# A nanobody against the helix and strand of a DUF600 family protein

A glutamate stood out from the target's N-terminal helix, surrounded by mostly nonpolar side chains and able to accept hydrogen bonds or pair with a positive charge. The target was a DUF600 family protein from Actinomycetota, and the binder was a nanobody of 118 residues. Every structure and binding outcome here came from computation, and nothing was measured.

Target sequence: MSEQSLVAELVTEIIEDALARLALDRPWESYGLAAEVHDDGSTVQAAYYFDADGTAEPAPMLSRTFTLVELREAVRASDGPSWDVFVLKIHRASGQAATRALTGDEAAEWSLLPEDDARLVELLRSRPDDFQGPIG

Starting nanobody: EVQLQESGGGLVQAGGSLRLSCAASGSTSNILGMGWYRQAPGKQREVVAVITKRGFTNYVDSVKGRFTISRDNAKNTVYLQMNSLKPEDTAVYYCNVFYRQGSGNGEWGKGTLVTVSS

Residues are numbered sequentially along each chain, not by an antibody scheme. In the starting model, the nanobody's CDR2 covered that glutamate, the target's Glu16, and paired with a neighbouring strand at Gly95 and Ala97. CDR1 and CDR3 lay along the helix, while framework residues met its beginning and the target's tail around Gln132.

All replacements were made in the nanobody. Each mutant was built from, and compared with, the best design up to that point, called the reference.

## CDR3 and CDR2 along the helix

After Phe98Trp, the predicted affinity for the target was far lower. In CDR3, Phe98 had rested against the target's Ala8, Glu9 and Thr12, but the tryptophan mutant could not be placed reliably. The larger ring probably did not fit against the helix. Phe98 stayed.

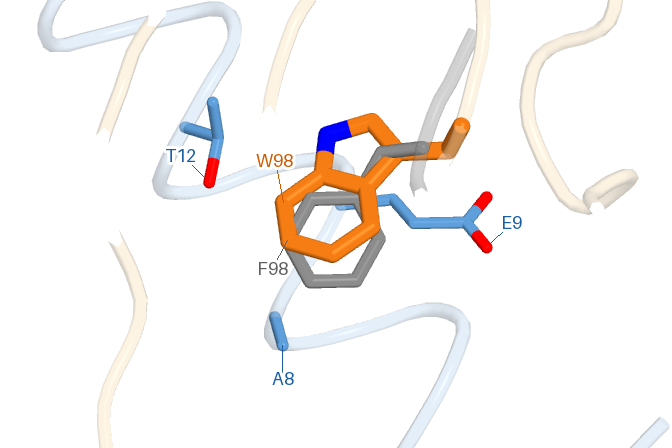
Phe98Trp beside the target's Ala8, Glu9 and Thr12, with the old side chain in gray, the new one in orange and target residues in blue. Throughout, dashed lines are the polar contacts of just the one model drawn; the text counts only contacts that most of the models share.

Note on Lys53Ser/Thr57Gln: predicted binding went up. Lys53 in CDR2 had only grazed the target's Glu16, whereas the short serine hydrogen-bonded to it. Gln57 preserved the main-chain pairing with the target's Gly95 and Ala97, and its longer side chain bonded to the backbone of Ser94, where threonine had used Gly95. The nanobody's Gln101 and Gly102 lost their backbone bonds to the helix. Neither replacement was tested alone, so the credit belonged to the pair, and this mutant became the reference.

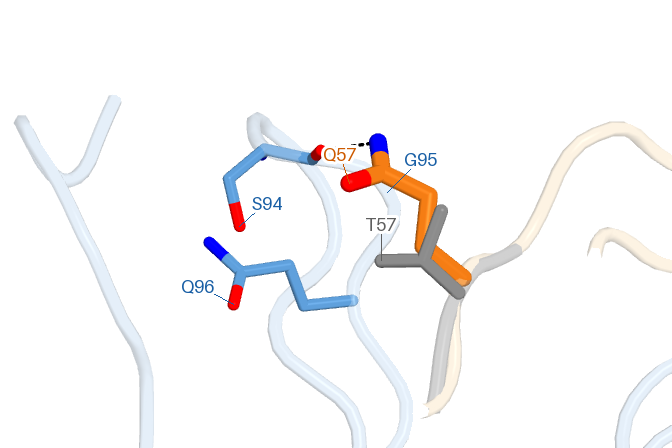
Thr57Gln with the target's Ser94, Gly95 and Gln96.

Here Thr52Asn/Arg54Tyr lowered predicted binding sharply. Thr52 had touched the target's Thr12 and Ile15 and hydrogen-bonded to Glu16. Arg54 had formed a salt bridge with Glu16 and stretched across Leu19 and Ala20. No trustworthy complex emerged. Disturbing both CDR2 partners of the glutamate was a plausible cause, though their shares could not be separated, and both replacements were dropped.

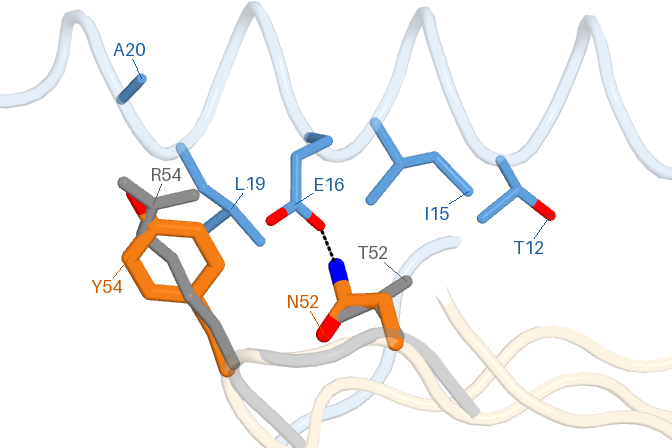
Thr52Asn/Arg54Tyr with the target's Thr12, Ile15, Glu16, Leu19 and Ala20.

Let's talk about Arg54Ser. It hurt predicted binding. Serine kept the backbone bond to the target's Glu16 and added one from its hydroxyl, but the salt bridge and the contact with Leu19 and Ala20 disappeared, as did the bond from neighbouring Ser53. A hydroxyl apparently could not stand in for arginine's charge and long aliphatic stem, so Arg54 remained.

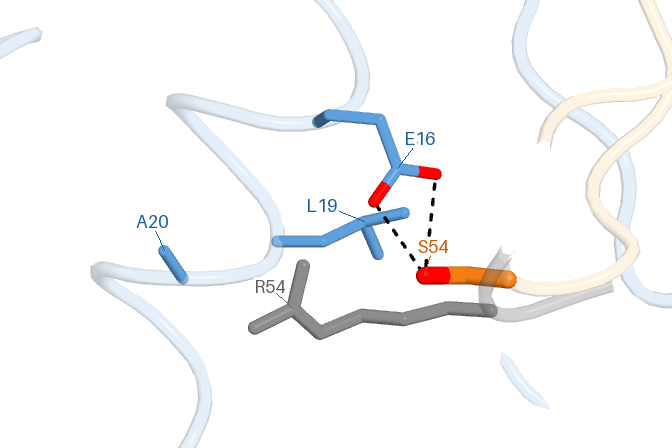
Arg54Ser with the target's Glu16, Leu19 and Ala20.

## The helix–strand junction and the helix face

After Phe56Gln, the computed affinity was much lower. Phe56 in CDR2 had bridged the target's helix and strands, contacting Leu19, Ile90, Gly95 and Gln96. With glutamine, the binding position became uncertain. A flexible amide was presumably a poor substitute for a flat ring on this greasy patch, and the reference was unchanged.

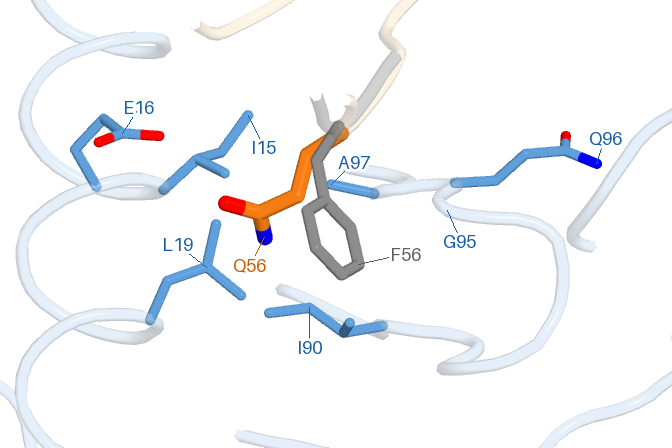
Phe56Gln, laid onto the earlier design's pose, with the target's Ile15, Leu19, Ile90, Gly95 and Gln96 among the residues drawn.

Note on Phe98His: modelled binding rose. Histidine kept phenylalanine's contact with the target's Ala8 and Glu9, and hydrogen-bonded to Thr12 instead of merely leaning on it. Taken with the tryptophan result, this suggested that the partly polar helix face suited a compact ring with polar atoms. His98 entered the reference.

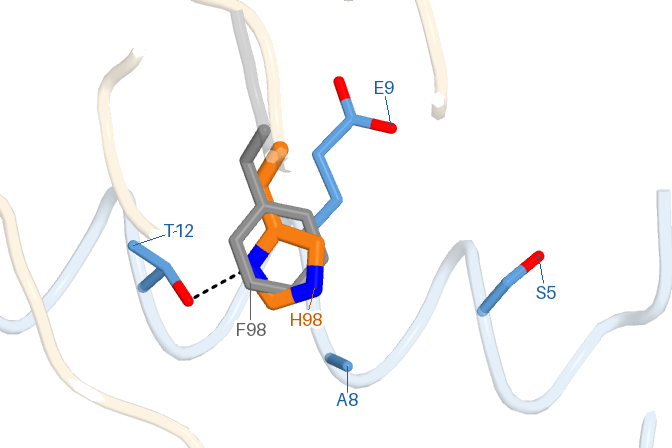
Phe98His with the target's Ser5, Ala8, Glu9 and Thr12.

Here Ser103Asn kept predicted binding about steady. Both side chains at this CDR3 position only brushed the target's Glu9, so there was probably little to gain or lose. Ser103 was retained.

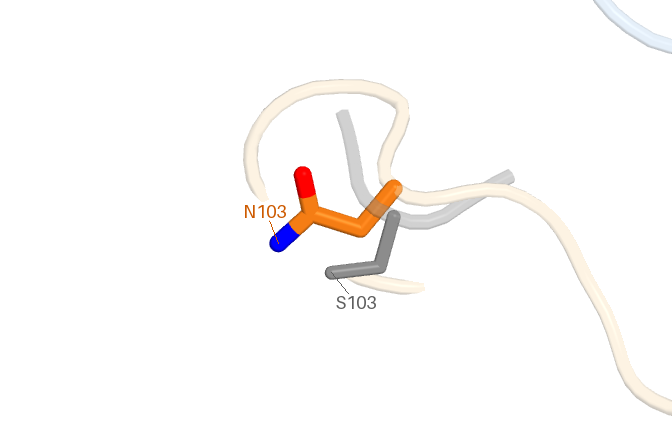
Ser103Asn, with no target residue near enough to be drawn.

Let's talk about Gly33Gln. It was predicted to hurt binding badly. Gly33 in CDR1 had made only faint contact with the target's Thr12, and glutamine both pressed against that residue and hydrogen-bonded to it. Elsewhere, however, Leu32 lost the target's Glu13, Thr52 lost Ile15, and Arg54 lost its backbone bond to Glu16. The added side chain seemed to wedge the loops away from the helix, and glycine was kept.

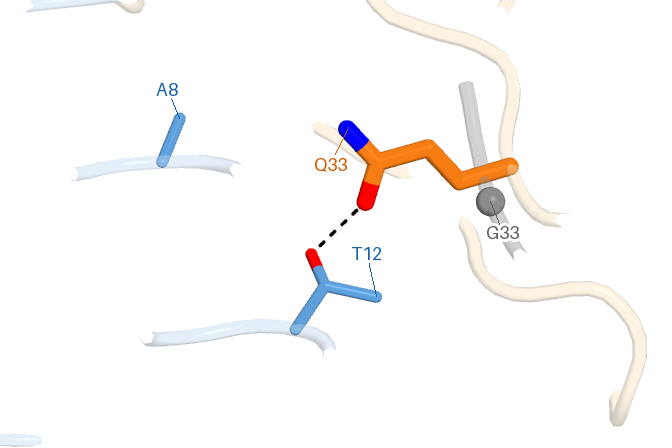
Gly33Gln with the target's Ala8 and Thr12.

After Phe56Ser, the expected affinity was again far lower. The ring's contacts with the target's Leu19, Ile90, Gly95 and Gln96 gave way to a model with no dependable placement. A long and a short polar side chain had now fared alike, which pointed to a need for nonpolar bulk. Phe56 stayed.

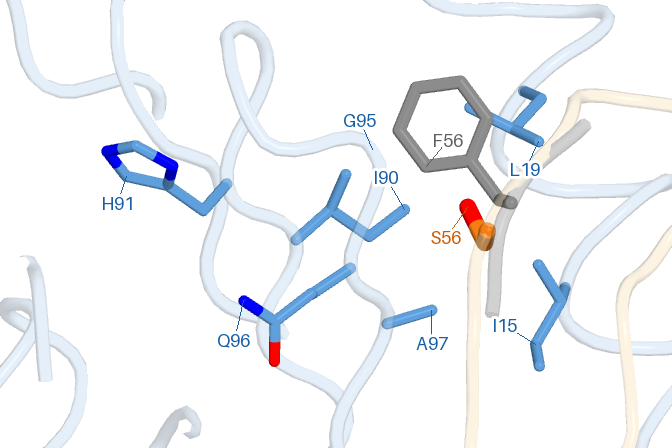
Phe56Ser, laid onto the earlier design's pose, with the target's Ile15, Leu19, Ile90, Gly95 and Gln96 among the residues drawn.

## The target's N-terminus and tail

Note on Arg100Lys/Asn105Ser: predicted binding stayed roughly put. In CDR3, Arg100 had sat near the like charge of the target's Arg64, while lysine made no lasting contact. Asn105 had touched the target's Met1 and hydrogen-bonded to Ser5, while serine scarcely reached Met1. Relieved repulsion may have offset the lost contacts, or neither may have mattered much. The pair was not adopted.

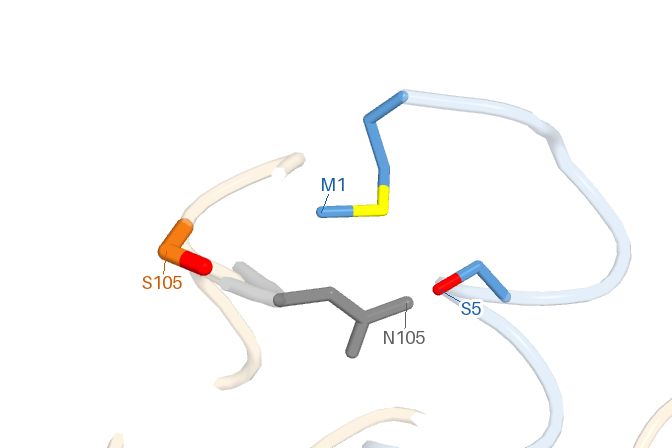
Asn105Ser with the target's Met1 and Ser5.

Here Gly33Val/Tyr59His greatly lowered computed binding. Gly33 had lain beside the target's Thr12, and Tyr59 in CDR2 against Gln132 in the tail. The mutant yielded no convincing arrangement. Crowding by valine would agree with the glutamine result at position 33, but the histidine could also have contributed. Both were discarded.

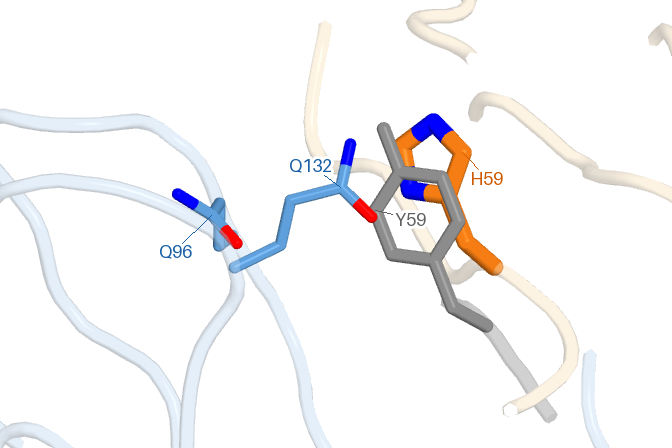
Tyr59His with the target's Gln96 and Gln132.

Let's talk about Tyr59Leu. It weakened binding in the prediction. Leucine hardly reached the target's Gln132, on which tyrosine had rested. The nanobody's Gly65 also lost its bond to Gln132, and Gln57 its bond to Ser94. New contacts from Val47, Phe56 and Gln57 to the target's Gln4, Arg92 and Gln96, respectively, did not compensate. The long aromatic side chain probably helped hold the tail, and it was retained.

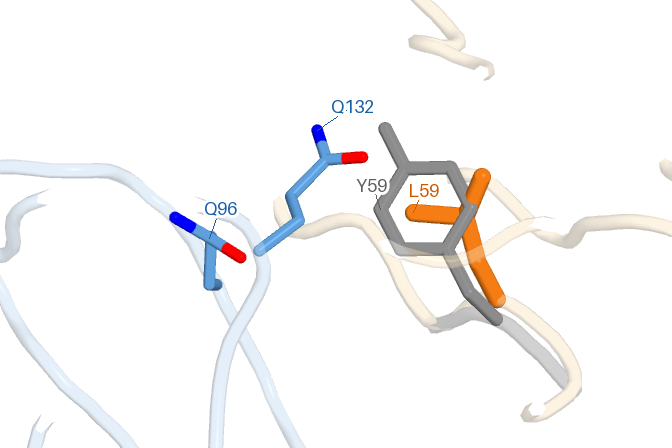
Tyr59Leu with the target's Gln96 and Gln132.

After Gly106Glu, the predicted affinity was higher. Glycine at this CDR3 position had made no stable contact, whereas glutamate lay against the target's Met1 and hydrogen-bonded to Ser5. The nanobody's His98 also switched its hydrogen bond from Thr12 to Ser5. A long side chain ending in an acceptor appeared to engage the start of the helix without crowding the centre, and Glu106 joined the reference.

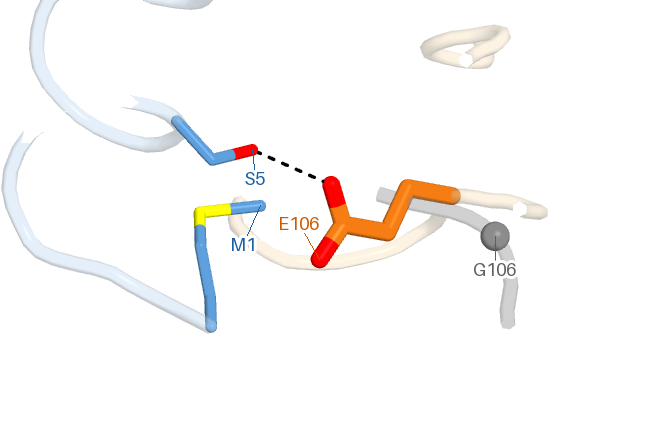
Gly106Glu with the target's Met1 and Ser5.

## CDR2 and CDR1 at the middle of the site

Note on Val50Trp: predicted binding went down steeply. Val50 in CDR2 had sat against the target's Thr12, and with tryptophan no reliable binding mode was found. A space that suited valine was probably too tight for an indole ring. Val50 stayed.

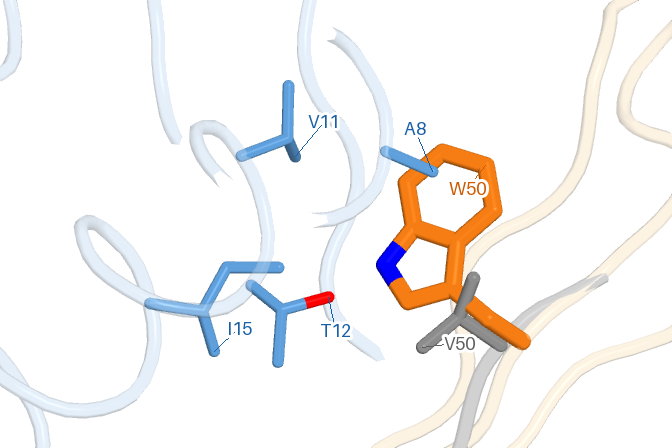
Val50Trp with the target's Ala8, Val11, Thr12 and Ile15.

Here Gly55Ser left modelled binding essentially unchanged. Glycine and serine both only skimmed the target's Gly95, suggesting that this CDR2 position tolerated a small side chain without profiting from it. The reference kept glycine.

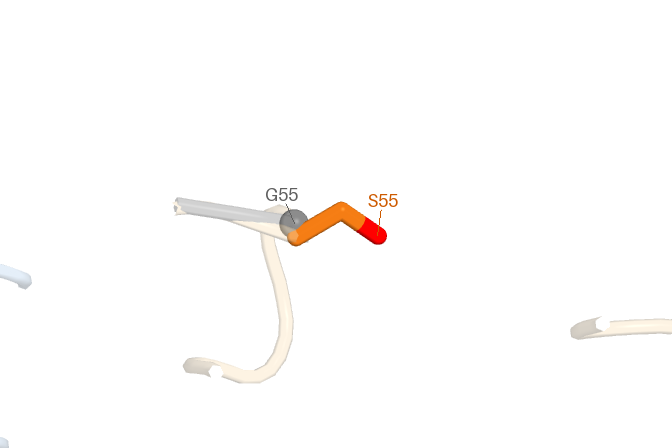
Gly55Ser, with no target residue lying close enough to show.

Let's talk about Leu32Arg/Asn58Trp. The pair hurt predicted binding severely. In CDR1, Arg32 kept leucine's contacts with the target's Thr12 and Glu16, lost Glu13 and gained a salt bridge to Asp17. In CDR2, Trp58 still bonded to the target's Thr99 and now touched Val11 and Ala97, but gave up asparagine's contact with Ile15 and its bond to the Ala97 backbone. Phe56 gained the target's Arg92, while Tyr37, Val50 and Lys64 lost contacts with Ala8, Thr12 and Asp129, respectively. These scattered losses suggested that added bulk had shifted the nanobody, although neither replacement could be singled out. Both were left behind.

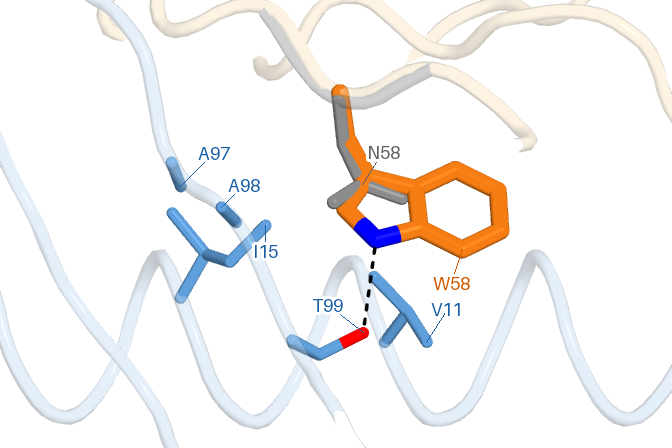
Asn58Trp with the target's Val11, Ile15, Ala97, Ala98 and Thr99.

After Thr52Ile, the computed affinity was far lower. Isoleucine still touched the target's Thr12 and Ile15 and reached Leu19, but had no hydroxyl for Glu16. Arg54 lost its backbone bond to that glutamate as well, and the nanobody's Glu46 and Val50 parted from the target's Gln4 and Thr12. Together with the earlier mutant containing Asn52, this suggested that threonine's shape and hydroxyl both mattered. Thr52 was kept.

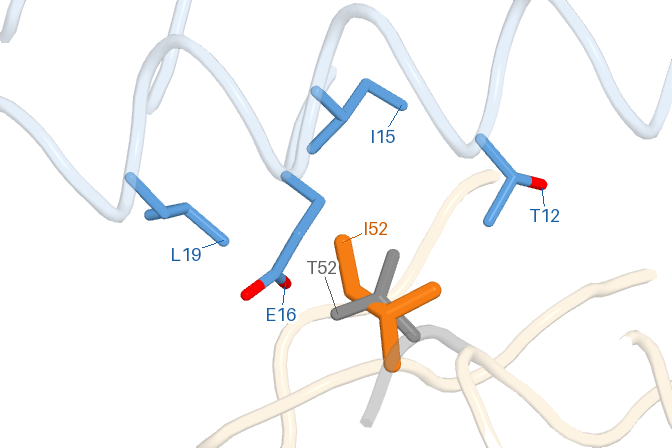
Thr52Ile with the target's Thr12, Ile15, Glu16 and Leu19.

## What the target asks of a binder

The best design overall carried Lys53Ser/Thr57Gln/Phe98His/Gly106Glu. Its predicted binding was far better than that of the starting nanobody, and its interface was modelled with confidence.

Final nanobody: EVQLQESGGGLVQAGGSLRLSCAASGSTSNILGMGWYRQAPGKQREVVAVITSRGFQNYVDSVKGRFTISRDNAKNTVYLQMNSLKPEDTAVYYCNVHYRQGSGNEEWGKGTLVTVSS

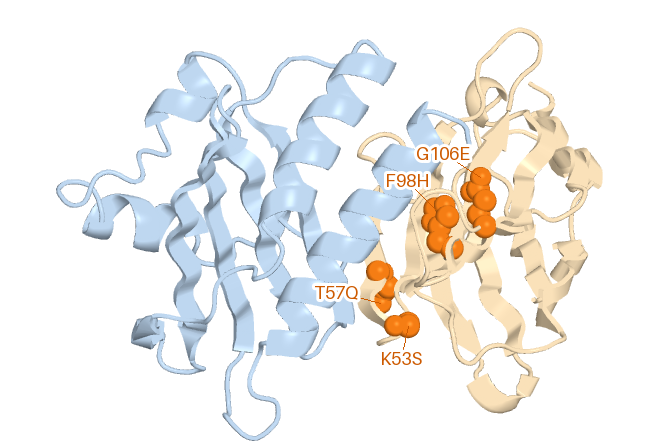
The final complex, with the target in pale blue, the nanobody in pale orange and side chains that differ from the start as orange spheres.

The predictions favored surrounding the target's Glu16 with hydrogen-bond donors and positive charge: threonine at nanobody position 52, arginine at 54 and serine at 53, the last supported only together with Gln57. In the final model, Arg100 also formed a salt bridge with this glutamate. Next to this polar cluster, the predictions favored a hydrophobic ring at position 56, covering the target's Leu19 and Ile90, with Gln57 and Asn58 bonded along the strand.

Toward the start of the helix, they favored a compact polar ring at nanobody position 98 and glutamate at 106, both bonded to the target's Ser5. At the tail, they favored tyrosine at 59 against the target's Gln132. Nanobody positions 55 and 103 were indifferent to the small changes tried.

The changes to avoid were extra bulk facing the target's Thr12, at nanobody positions 33, 50 and 98, polar side chains at 56, and loss of the hydroxyl at 52 or the arginine at 54. A new hydrogen bond or salt bridge was no guarantee of better predicted binding when established contacts along the helix were lost with it.